Side-chain changes in a minibinder against a putative succinylglutamate desuccinylase/aspartoacylase

The target is a putative succinylglutamate desuccinylase/aspartoacylase from Bacteroidota, or possibly one domain of it.

Target sequence: MMERIIQQFDYLIDLHTASFGRINSYYIRANMKGKVASRMSNLQNADIILSNQGADGTLRSAATDMGIHAITSELGDPNRFQKGMISSGLEGIFNVMIDLGMIKGTIVPPAAPPVLCGRSYWIYANEGGVLEVLPNIVDEIKKGQKIAVTKNIFGDVAKEYFAPGDGVVIGKSVHPINQTGGRILHLGIREAF

Starting binder sequence: MDGSLTILIRKSKDNNVVSVFFNGGFLLRATFRKDGDGEEDEEEEEFEEEEEEEGDDEDDDDDDEAELDEEAREFIEAFREFLRRFR

Predicted complex (target, then binder):
């Protein structure tokens, strides 16, 4: 049903928000090997771009299979007090519309180049308890860096977690109580494109 | 809060079109003519009728499925205001 609707269009921007109990950086999911999708992504002025082809069953993947230029924008920068989630999402859309010649205006440039990632993964807890996630979104992480602790009800450290590799923090859990198998940190791996 | 706001853009020789959907439900369409400023298009199309049917009956009072959260509503309002400045 949605596929019949989208096939009439040339460009797609799909905006999502972070799930409960987590925060994300403002980041883009796109296939950066695609010239148009790459341009659309860079116009979003996001903190991070995660380049991949997209998972089967996603709207972005379905649109791409139809030849529609598609990106996903993950809105979730709670630390941007003066420029919130709504303003960031709108700026990106407006930059694309200006770039396409649909409206008159000046494209707003990014404050800094985005961090380009080619892969990502979540780090999971293997014990329950009171979770404290140490790094902040967009922080650079080194392999072996301590990234989280779980404490018991007495305040004793029950478990320490360490980064399995270098990366940048795309997202983190902010839920103070976690279960075994719960998410801790979403780490992006830098790659040039 | 779970939500997807989908922005769709079509470029053509005479017009450019933006359509906006929330969780698959049609919200608005704006048409921009290449000779002038854009304007919101109220024309009916096949997918708009389908959207209207799907979202109409069950959303208003009840549940979790079709309810917009406050942030999604604020985004849509800001987007509508922006489009009005361009017609």
């Amino acid at each position: 049903m949605m596929e019949r609707i989208i096939q009439q269009f040339d460009y797609l921007i799909d905006l999502h928000t972070a799930s409960f109990g987590r925060i994300n950086s403002y980041y883009i999911r796109a296939n950066m090997k695609g010239k148009v999708a790459s341009r659309m992504s860079n116009l979003q002025n996001a903190d991070i771009i995660l380049s991949n082809q997209g998972a089967d069953g996603t709207l972005r993947s379905a649109a791409t299979d139809m030849g529609i230029h598609a990106i996903t924008s993950e809105l979730g920068d709670p630390n941007r007090f003066q420029k919130g989630m709504i303003s960031s999402g709108l700026e990106g859309i407006f930059n694309v519309m200006i770039d396409l010649g649909m409206i008159k205006g000046t494209i707003v440039p990014p404050a800094a180049p985005p961090v380009l990632c080619g892969r990502s993964y979540w780090i999971y807890a293997n014990e329950g308890g009171v979770l404290e996630v140490l790094p902040n979104i967009v922080d650079e992480i080194k392999k072996g860096q301590k990234i989280a602790v779980t404490k018991n009800i007495f305040g004793d450290v029950a478990k320490e977690y360490f980064a399995p590799g270098d990366g940048v923090v795309i997202g983190k859990s902010v839920h103070p109580i976690n279960q075994t198998g719960g998410r801790i940190l979403h780490l992006g791996i830098r790659e040039a494109f | 809060m779970d939500g997807s706001l989908t922005i769709l853009i079509r470029k053509s020789k005479d017009n450019n079109v933006v359509s906006v959907f929330f969780n698959g439900g049609f919200l608005l369409r704006a048409t921009f003519r290449k000779d002038g400023d854009g304007e919101e298009d109220e024309e009916e199309e096949e997918f708009e009728e389908e959207e209207e049917e799907e979202g109409d009956d069950e959303d208003d009072d009840d549940d979790d499925e079709a309810e917009l959260d406050e942030e999604a509503r604020e985004f849509i309002e800001a987007f509508r205001e922006f489009l009005r400045r361009f017609r």

The structures and binding effects described here all come from computation, not from measurement.

1. The starting binder serves as the parent sequence, and the first mutant makes two changes to it, L5V and S19K. Binder Leu5, in the first strand, pairs its backbone with that of target Leu15, while Ser19, in the second strand, lies against target Phe9. Predicted affinity is about the same, and neither change is kept. Val5 retains the backbone hydrogen bond, Lys19 still meets Phe9, and binder Phe86 picks up target Lys104. Backbone pairing needs no particular side chain, which probably explains why valine is tolerated.

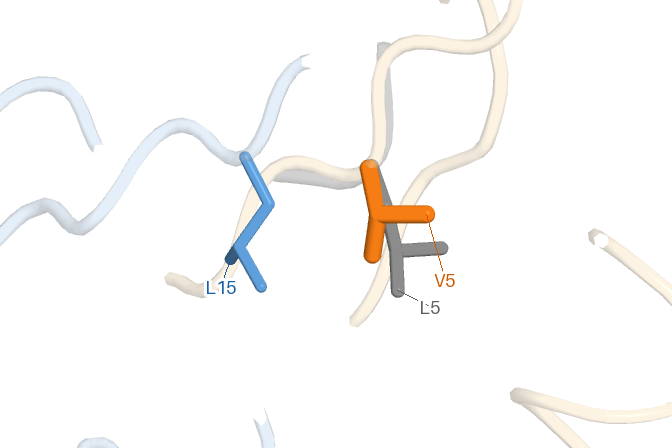
The L5V change beside target Leu15, with the old side chain in gray, the new one in orange and the target residue in blue. Here and below, any dashes link polar atoms that lie close in one sampled model; the description keeps to bonds found in a majority of the models.

2. K11R alters a first-strand lysine that touches target Leu100, hydrogen-bonds to that residue's backbone, and bonds through its own backbone to target Asp10. The mutant is level with the parent sequence by the score, so lysine stays. Arginine preserves these interactions and also reaches target Tyr11. The two long, positively charged side chains appear to serve equally well.

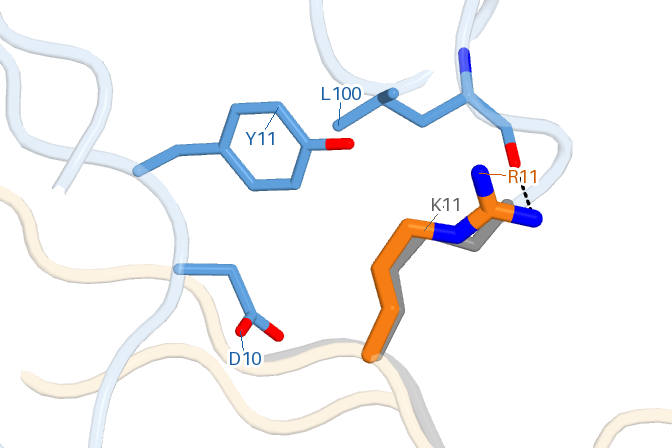
The K11R change with target Asp10, Tyr11 and Leu100.

3. F47A removes an aromatic ring from a binder loop, where Phe47 has no lasting contact with the target. Predicted affinity is essentially unchanged, and the parent sequence stands. Alanine does not engage the target either, so the ring presumably contributes little to recognition.

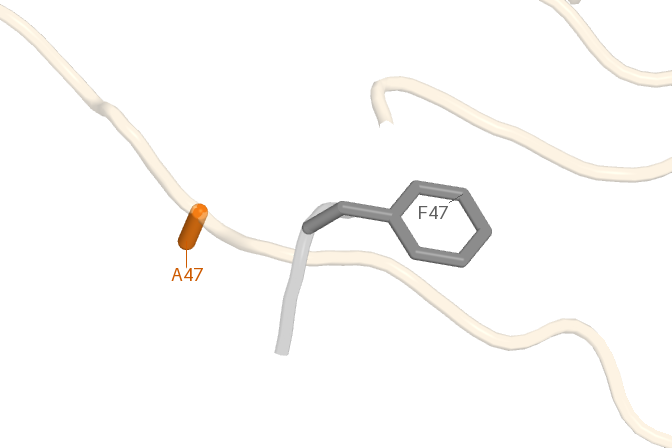
The F47A change, with the old binder laid onto the new pose and no target residue near enough to draw.

4. L5V is now made alone, at the binder position whose backbone pairs with target Leu15. This mutant is predicted to bind about as tightly as the parent sequence and is set aside. Valine keeps the hydrogen bond and also rests against Leu15. Its branched side chain is well suited to a strand, but the added contact brings no evident advantage.

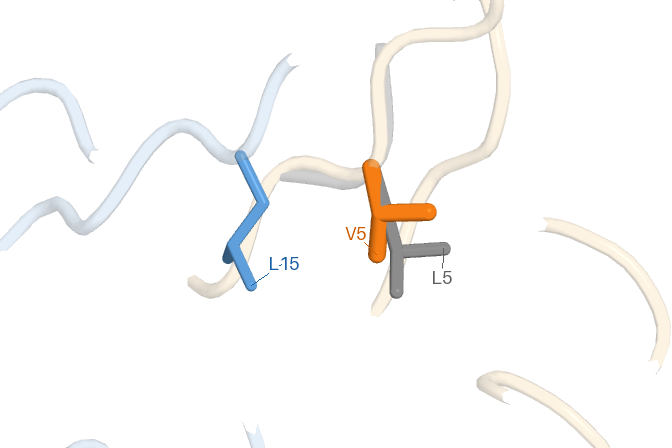
The L5V change on its own, next to target Leu15.

5. E71Q removes a negative charge from the binder's second helix, where Glu71 only grazes target Met85 and Ile86. Predicted affinity holds steady, and the change is not adopted. Glutamine makes the same marginal contacts, suggesting that neutralizing the charge does little while the side chain remains polar and similar in size.

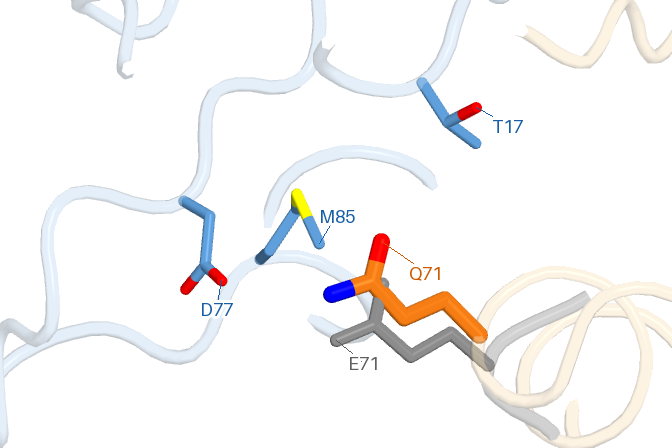
The E71Q change with target Thr17, Asp77 and Met85.

6. D2Y and F47N both fall in binder loops. Asp2 brushes target Ser19, and Phe47 has no regular partner on the target. The mutant is neither superior nor inferior by the score, leaving the parent sequence in place. Tyr2 only skims target Thr17 and Ala18, and Asn47 stays unengaged. The new ring probably buries too little surface to matter.

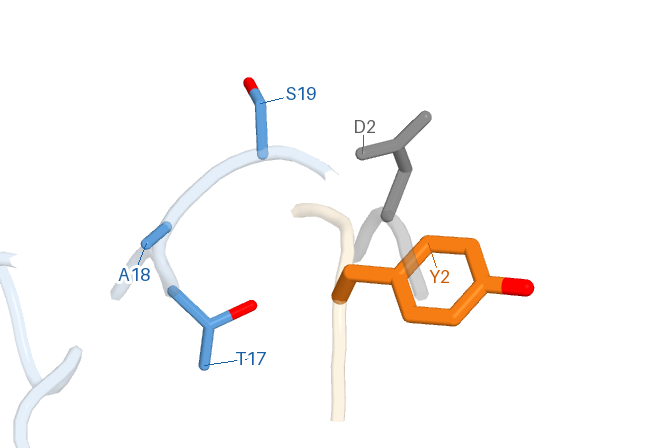
The D2Y change with target Thr17, Ala18 and Ser19.

7. M1S and T6K change the binder's opening loop and first strand. Met1 touches target Thr17, while Thr6 contacts target Leu12 and Leu59 and hydrogen-bonds to target Asp14. Predicted affinity is much as before, and neither change is retained. The binder shifts, Ser1 finds no stable partner, and binder Ser4 loses its own hydrogen bond to Asp14. Lys6 lies along target Met2, Leu12, Asp14 and Leu59 without threonine's hydrogen bond, and binder Phe86 gains target Lys104. The gains and losses may roughly cancel.

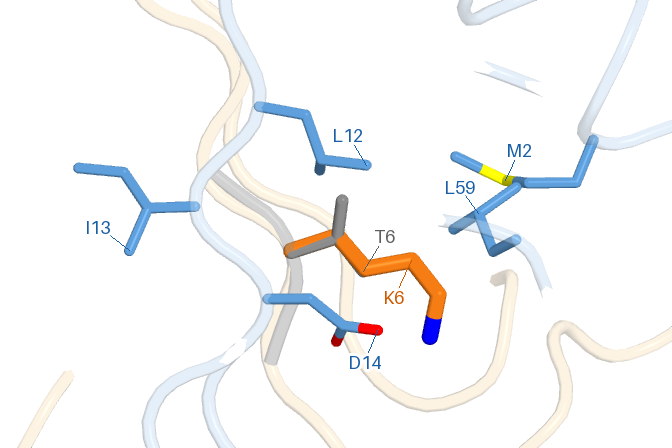
The T6K change with target Met2, Leu12, Ile13, Asp14 and Leu59.

8. F82W enlarges a ring in the binder's second helix that sits against target Phe94 and Ile103. The mutant is comparable by the score, so phenylalanine remains. Tryptophan holds both contacts and extends to target Met97. The site seems to have room for a larger ring without rewarding it.

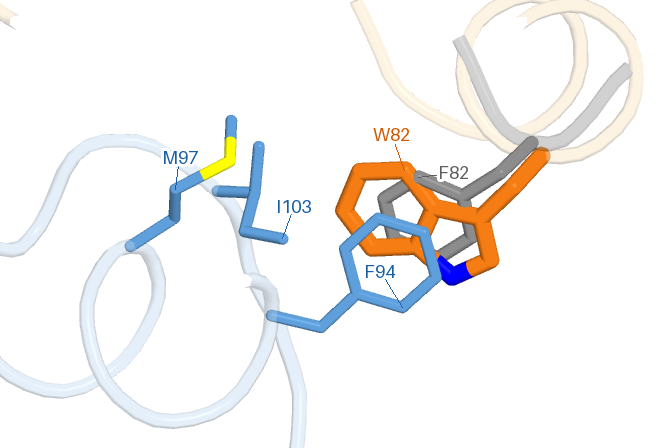
The F82W change with target Phe94, Met97 and Ile103.

9. E71F returns to the binder's helical glutamate, which is only in glancing contact with target Met85 and Ile86. Predicted affinity rises, and this mutant becomes the parent sequence. Phe71 settles against target Thr17, Leu75, Met85 and Ile86. Elsewhere, binder Leu5 comes to rest on target Leu15, while binder Val18 and Phe21 lose target Met97 and Met2, respectively. Since glutamine makes no appreciable difference here, the likely cause is burial of a largely nonpolar patch by the ring, beyond simple removal of the charge.

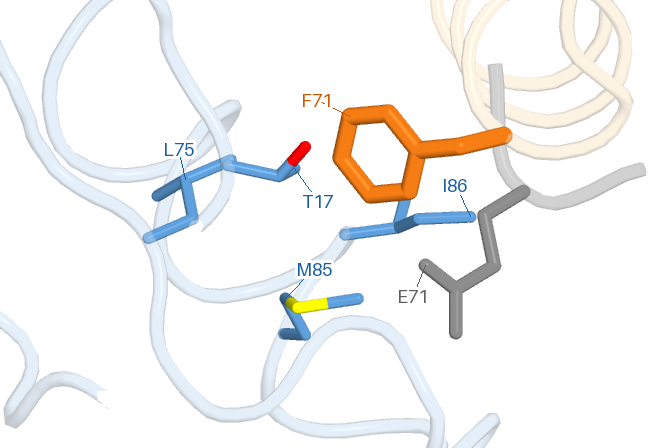
The E71F change with target Thr17, Leu75, Met85 and Ile86.

10. L8S is paired with E50D. Binder Leu8, in the first strand, nestles among target Ile6, Phe9 and Leu12, whereas the binder's loop residue Glu50 makes no persistent contact. The mutant is predicted to bind more weakly and is dropped. Ser8 keeps only Phe9, and Asp50 remains unengaged. Binder Arg10 gains a hydrogen bond to the backbone of target Gln8, and binder Phe21 meets target Phe9. Lost hydrophobic packing at position 8 is the likelier cause, although this pair does not separate the changes.

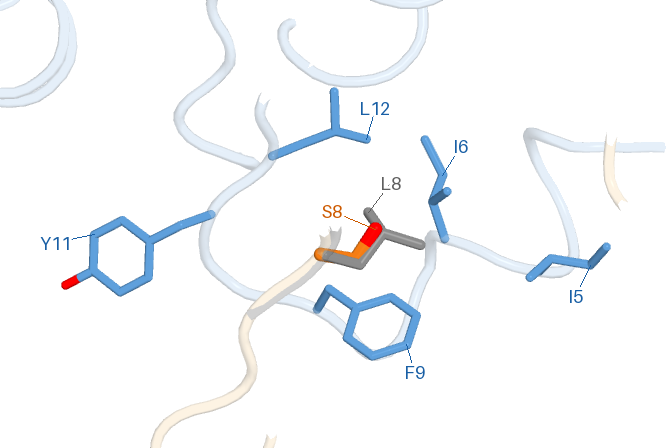
The L8S change with target Ile5, Ile6, Phe9, Tyr11 and Leu12.

11. L5I substitutes an isomer for binder Leu5, which now both pairs with and leans on target Leu15. Predicted affinity is similar, and leucine is retained. Isoleucine maintains both interactions, though binder Phe82 loses touch with target Ile103. As with valine, the branching of this side chain appears unimportant.

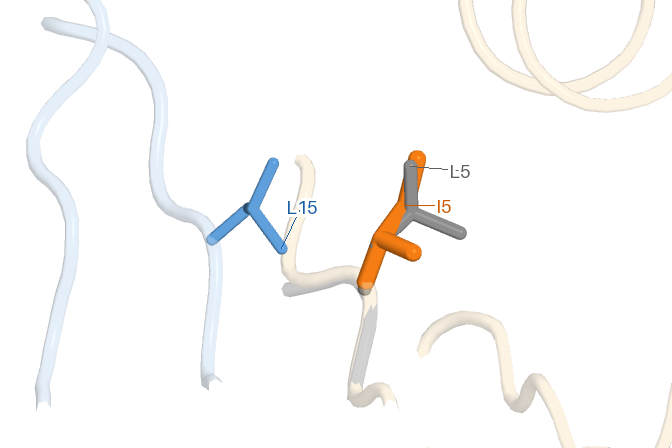
The L5I change beside target Leu15.

12. L8Q puts a polar amide in place of the binder leucine that contacts target Ile6, Phe9 and Leu12. The mutant is inferior by the score and is not carried forward. Gln8 gives up those partners for a faint contact with target Tyr11, and binder Phe82 again loses target Ile103. This single change isolates position 8. Taken with the serine mutant, it suggests that the target's cluster needs a nonpolar partner, for which neither a short nor a longer polar side chain substitutes.

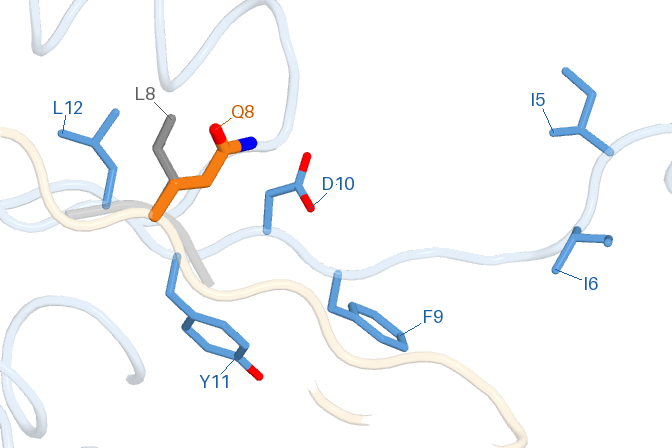
The L8Q change with target Ile5, Ile6, Phe9, Asp10, Tyr11 and Leu12.

13. D2S accompanies F79I. In the current parent sequence, the loop residue Asp2 touches and hydrogen-bonds to target Ser19, while Phe79, in the second helix, covers target Leu90 and Phe94. Predicted affinity falls, and both changes are discarded. Ser2 just brushes target Thr17, and Ile79 reaches only Leu90. As the binder shifts, its Ile7 loses packing against target Ile13, while its Arg10, Val18 and Phe21 gain target Gln8, Met97 and Met2, respectively. The missing ring, the missing hydrogen bond or both could be responsible.

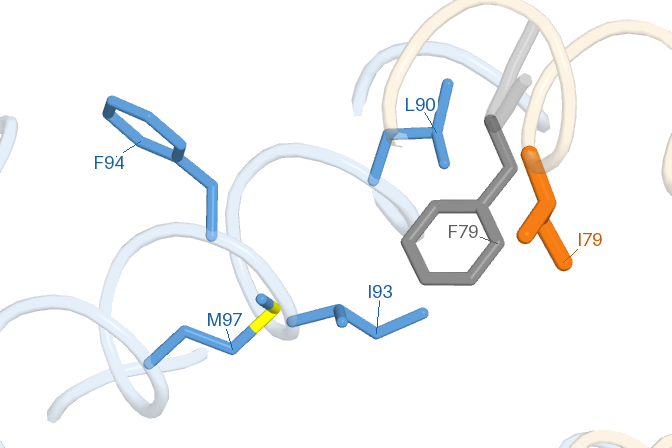
The F79I change with target Leu90, Ile93, Phe94 and Met97.

14. I7L and F86I exchange one nonpolar residue for another at each site. Binder Ile7, in the first strand, pairs its backbone with target Ile13 and lies against both that residue and target Ile93. Binder Phe86, in the second helix, touches target Ile103. Predicted affinity stays about level, and the parent sequence is unchanged. Leu7 keeps the pairing and Ile93 but no longer presses on Ile13, Ile86 still meets Ile103, and binder Val18 regains target Met97. Most of the hydrophobic packing survives, which may be enough.

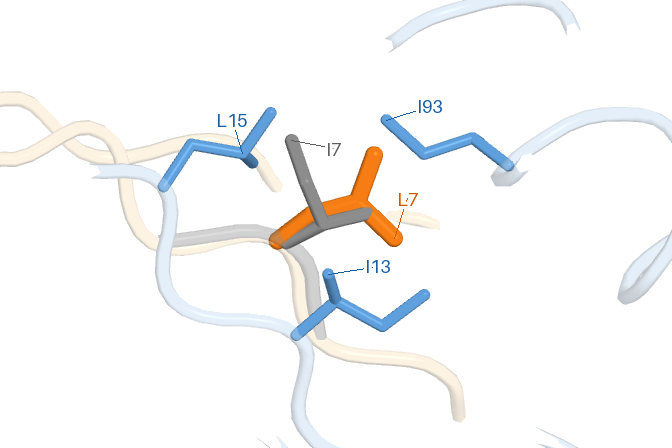
The I7L change with target Ile13, Leu15 and Ile93.

15. F86I alone replaces the binder ring that rests on target Ile103. The mutant ties with the parent sequence by the score and is not kept. Isoleucine preserves the contact, so an aromatic ring seems unnecessary here. The result also implies that I7L is close to neutral in the preceding pair.

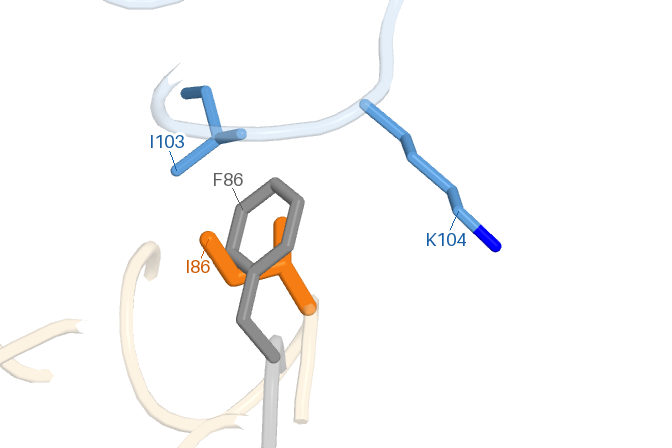
The F86I change with target Ile103 and Lys104.

16. L5F and A78M enlarge two binder side chains. Leu5 pairs with and touches target Leu15, and Ala78, in the second helix, scarcely reaches target Ile86 and Leu90. Predicted affinity shows no clear change, and neither substitution is adopted. Phe5 keeps leucine's interactions, and Met78 meets target Ile86 and Ser87. Binder Gly3 and Ser4 gain hydrogen bonds to target Thr17 and His16, respectively. However, binder Thr6 loses its bond to target Asp14, and binder Phe75 and Phe82 part from target Ile93 and Ile103. The interface appears to trade one set of contacts for another.

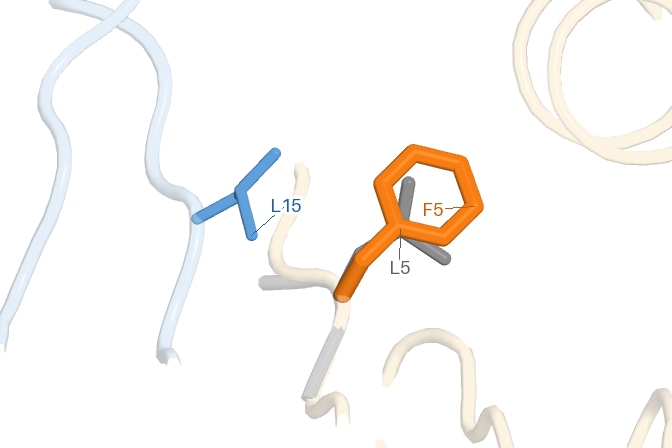
The L5F change beside target Leu15.

17. N16D comes together with F82I. Binder Asn16, in the second strand, touches target Met102, and binder Phe82 lies against target Phe94 and Ile103. The mutant is predicted to bind more tightly and becomes the parent sequence. Asp16 keeps Met102, while Ile82 retains Phe94 and exchanges Ile103 for target Leu90. Binder Leu83 and Phe86 now also close around Phe94, and binder Val18 recovers target Met97. A smaller residue at position 82 may let the helix seat more snugly, which would fit the lack of gain with tryptophan. Neither change is tested alone, however, so the credit belongs to the pair.

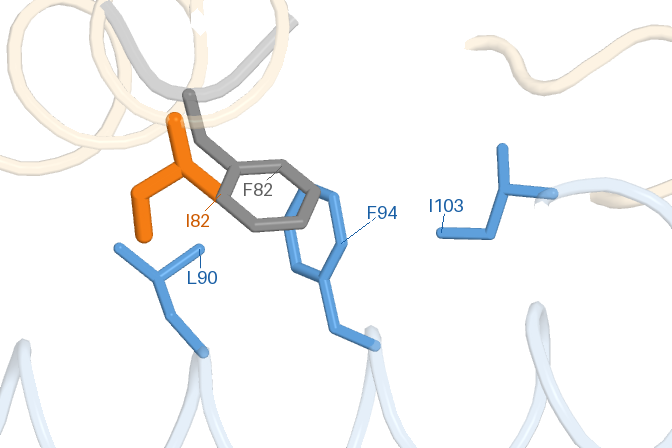
The F82I change with target Leu90, Phe94 and Ile103.

The best design is mutant 17, which carries N16D, E71F and F82I. Its predicted affinity is far higher than that of the starting binder, and its interface is modelled with confidence.

Final binder sequence: MDGSLTILIRKSKDNDVVSVFFNGGFLLRATFRKDGDGEEDEEEEEFEEEEEEEGDDEDDDDDDEAELDEFAREFIEAFREILRRFR

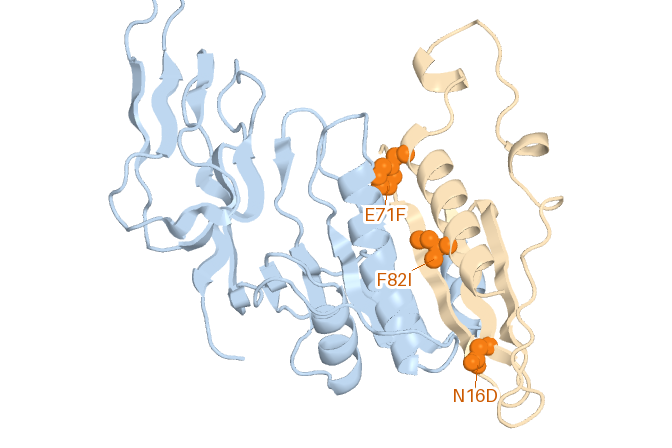
The whole final complex, with the target in pale blue, the binder in pale orange and the side chains that differ from the start as orange spheres.

The predictions favor a binder that combines backbone pairing with broad nonpolar contact. In the binder's first strand, positions 5, 7 and 9 pair with the target backbone between Asp10 and Leu15, while the hydroxyl-bearing Ser4 and Thr6 hydrogen-bond to target Asp14. Binder position 5 accepts several hydrophobic shapes, position 7 appears to take isoleucine or leucine, and position 11 takes lysine or arginine. Position 8 favors a hydrophobic residue such as leucine, facing target Ile6, Phe9 and Leu12.

The binder's second helix supplies much of the remaining interface. The clearest preference is for phenylalanine over glutamate or glutamine at position 71, against target Leu75, Met85 and Ile86. Binder Phe75 and Phe79 together cover target Leu90, Ile93 and Phe94, and nonpolar residues at binder positions 82, 83 and 86 gather around Phe94. Isoleucine at position 82 is favored in combination with Asp16.

The predictions argue against polar residues at binder position 8 and against shrinking Phe79 and Asp2 together. They show no benefit from changing loop position 47, or from the larger side chains tried at positions 2, 5, 78 and 82. Added bulk seems most useful where it covers a nonpolar patch of the target that the binder has left open.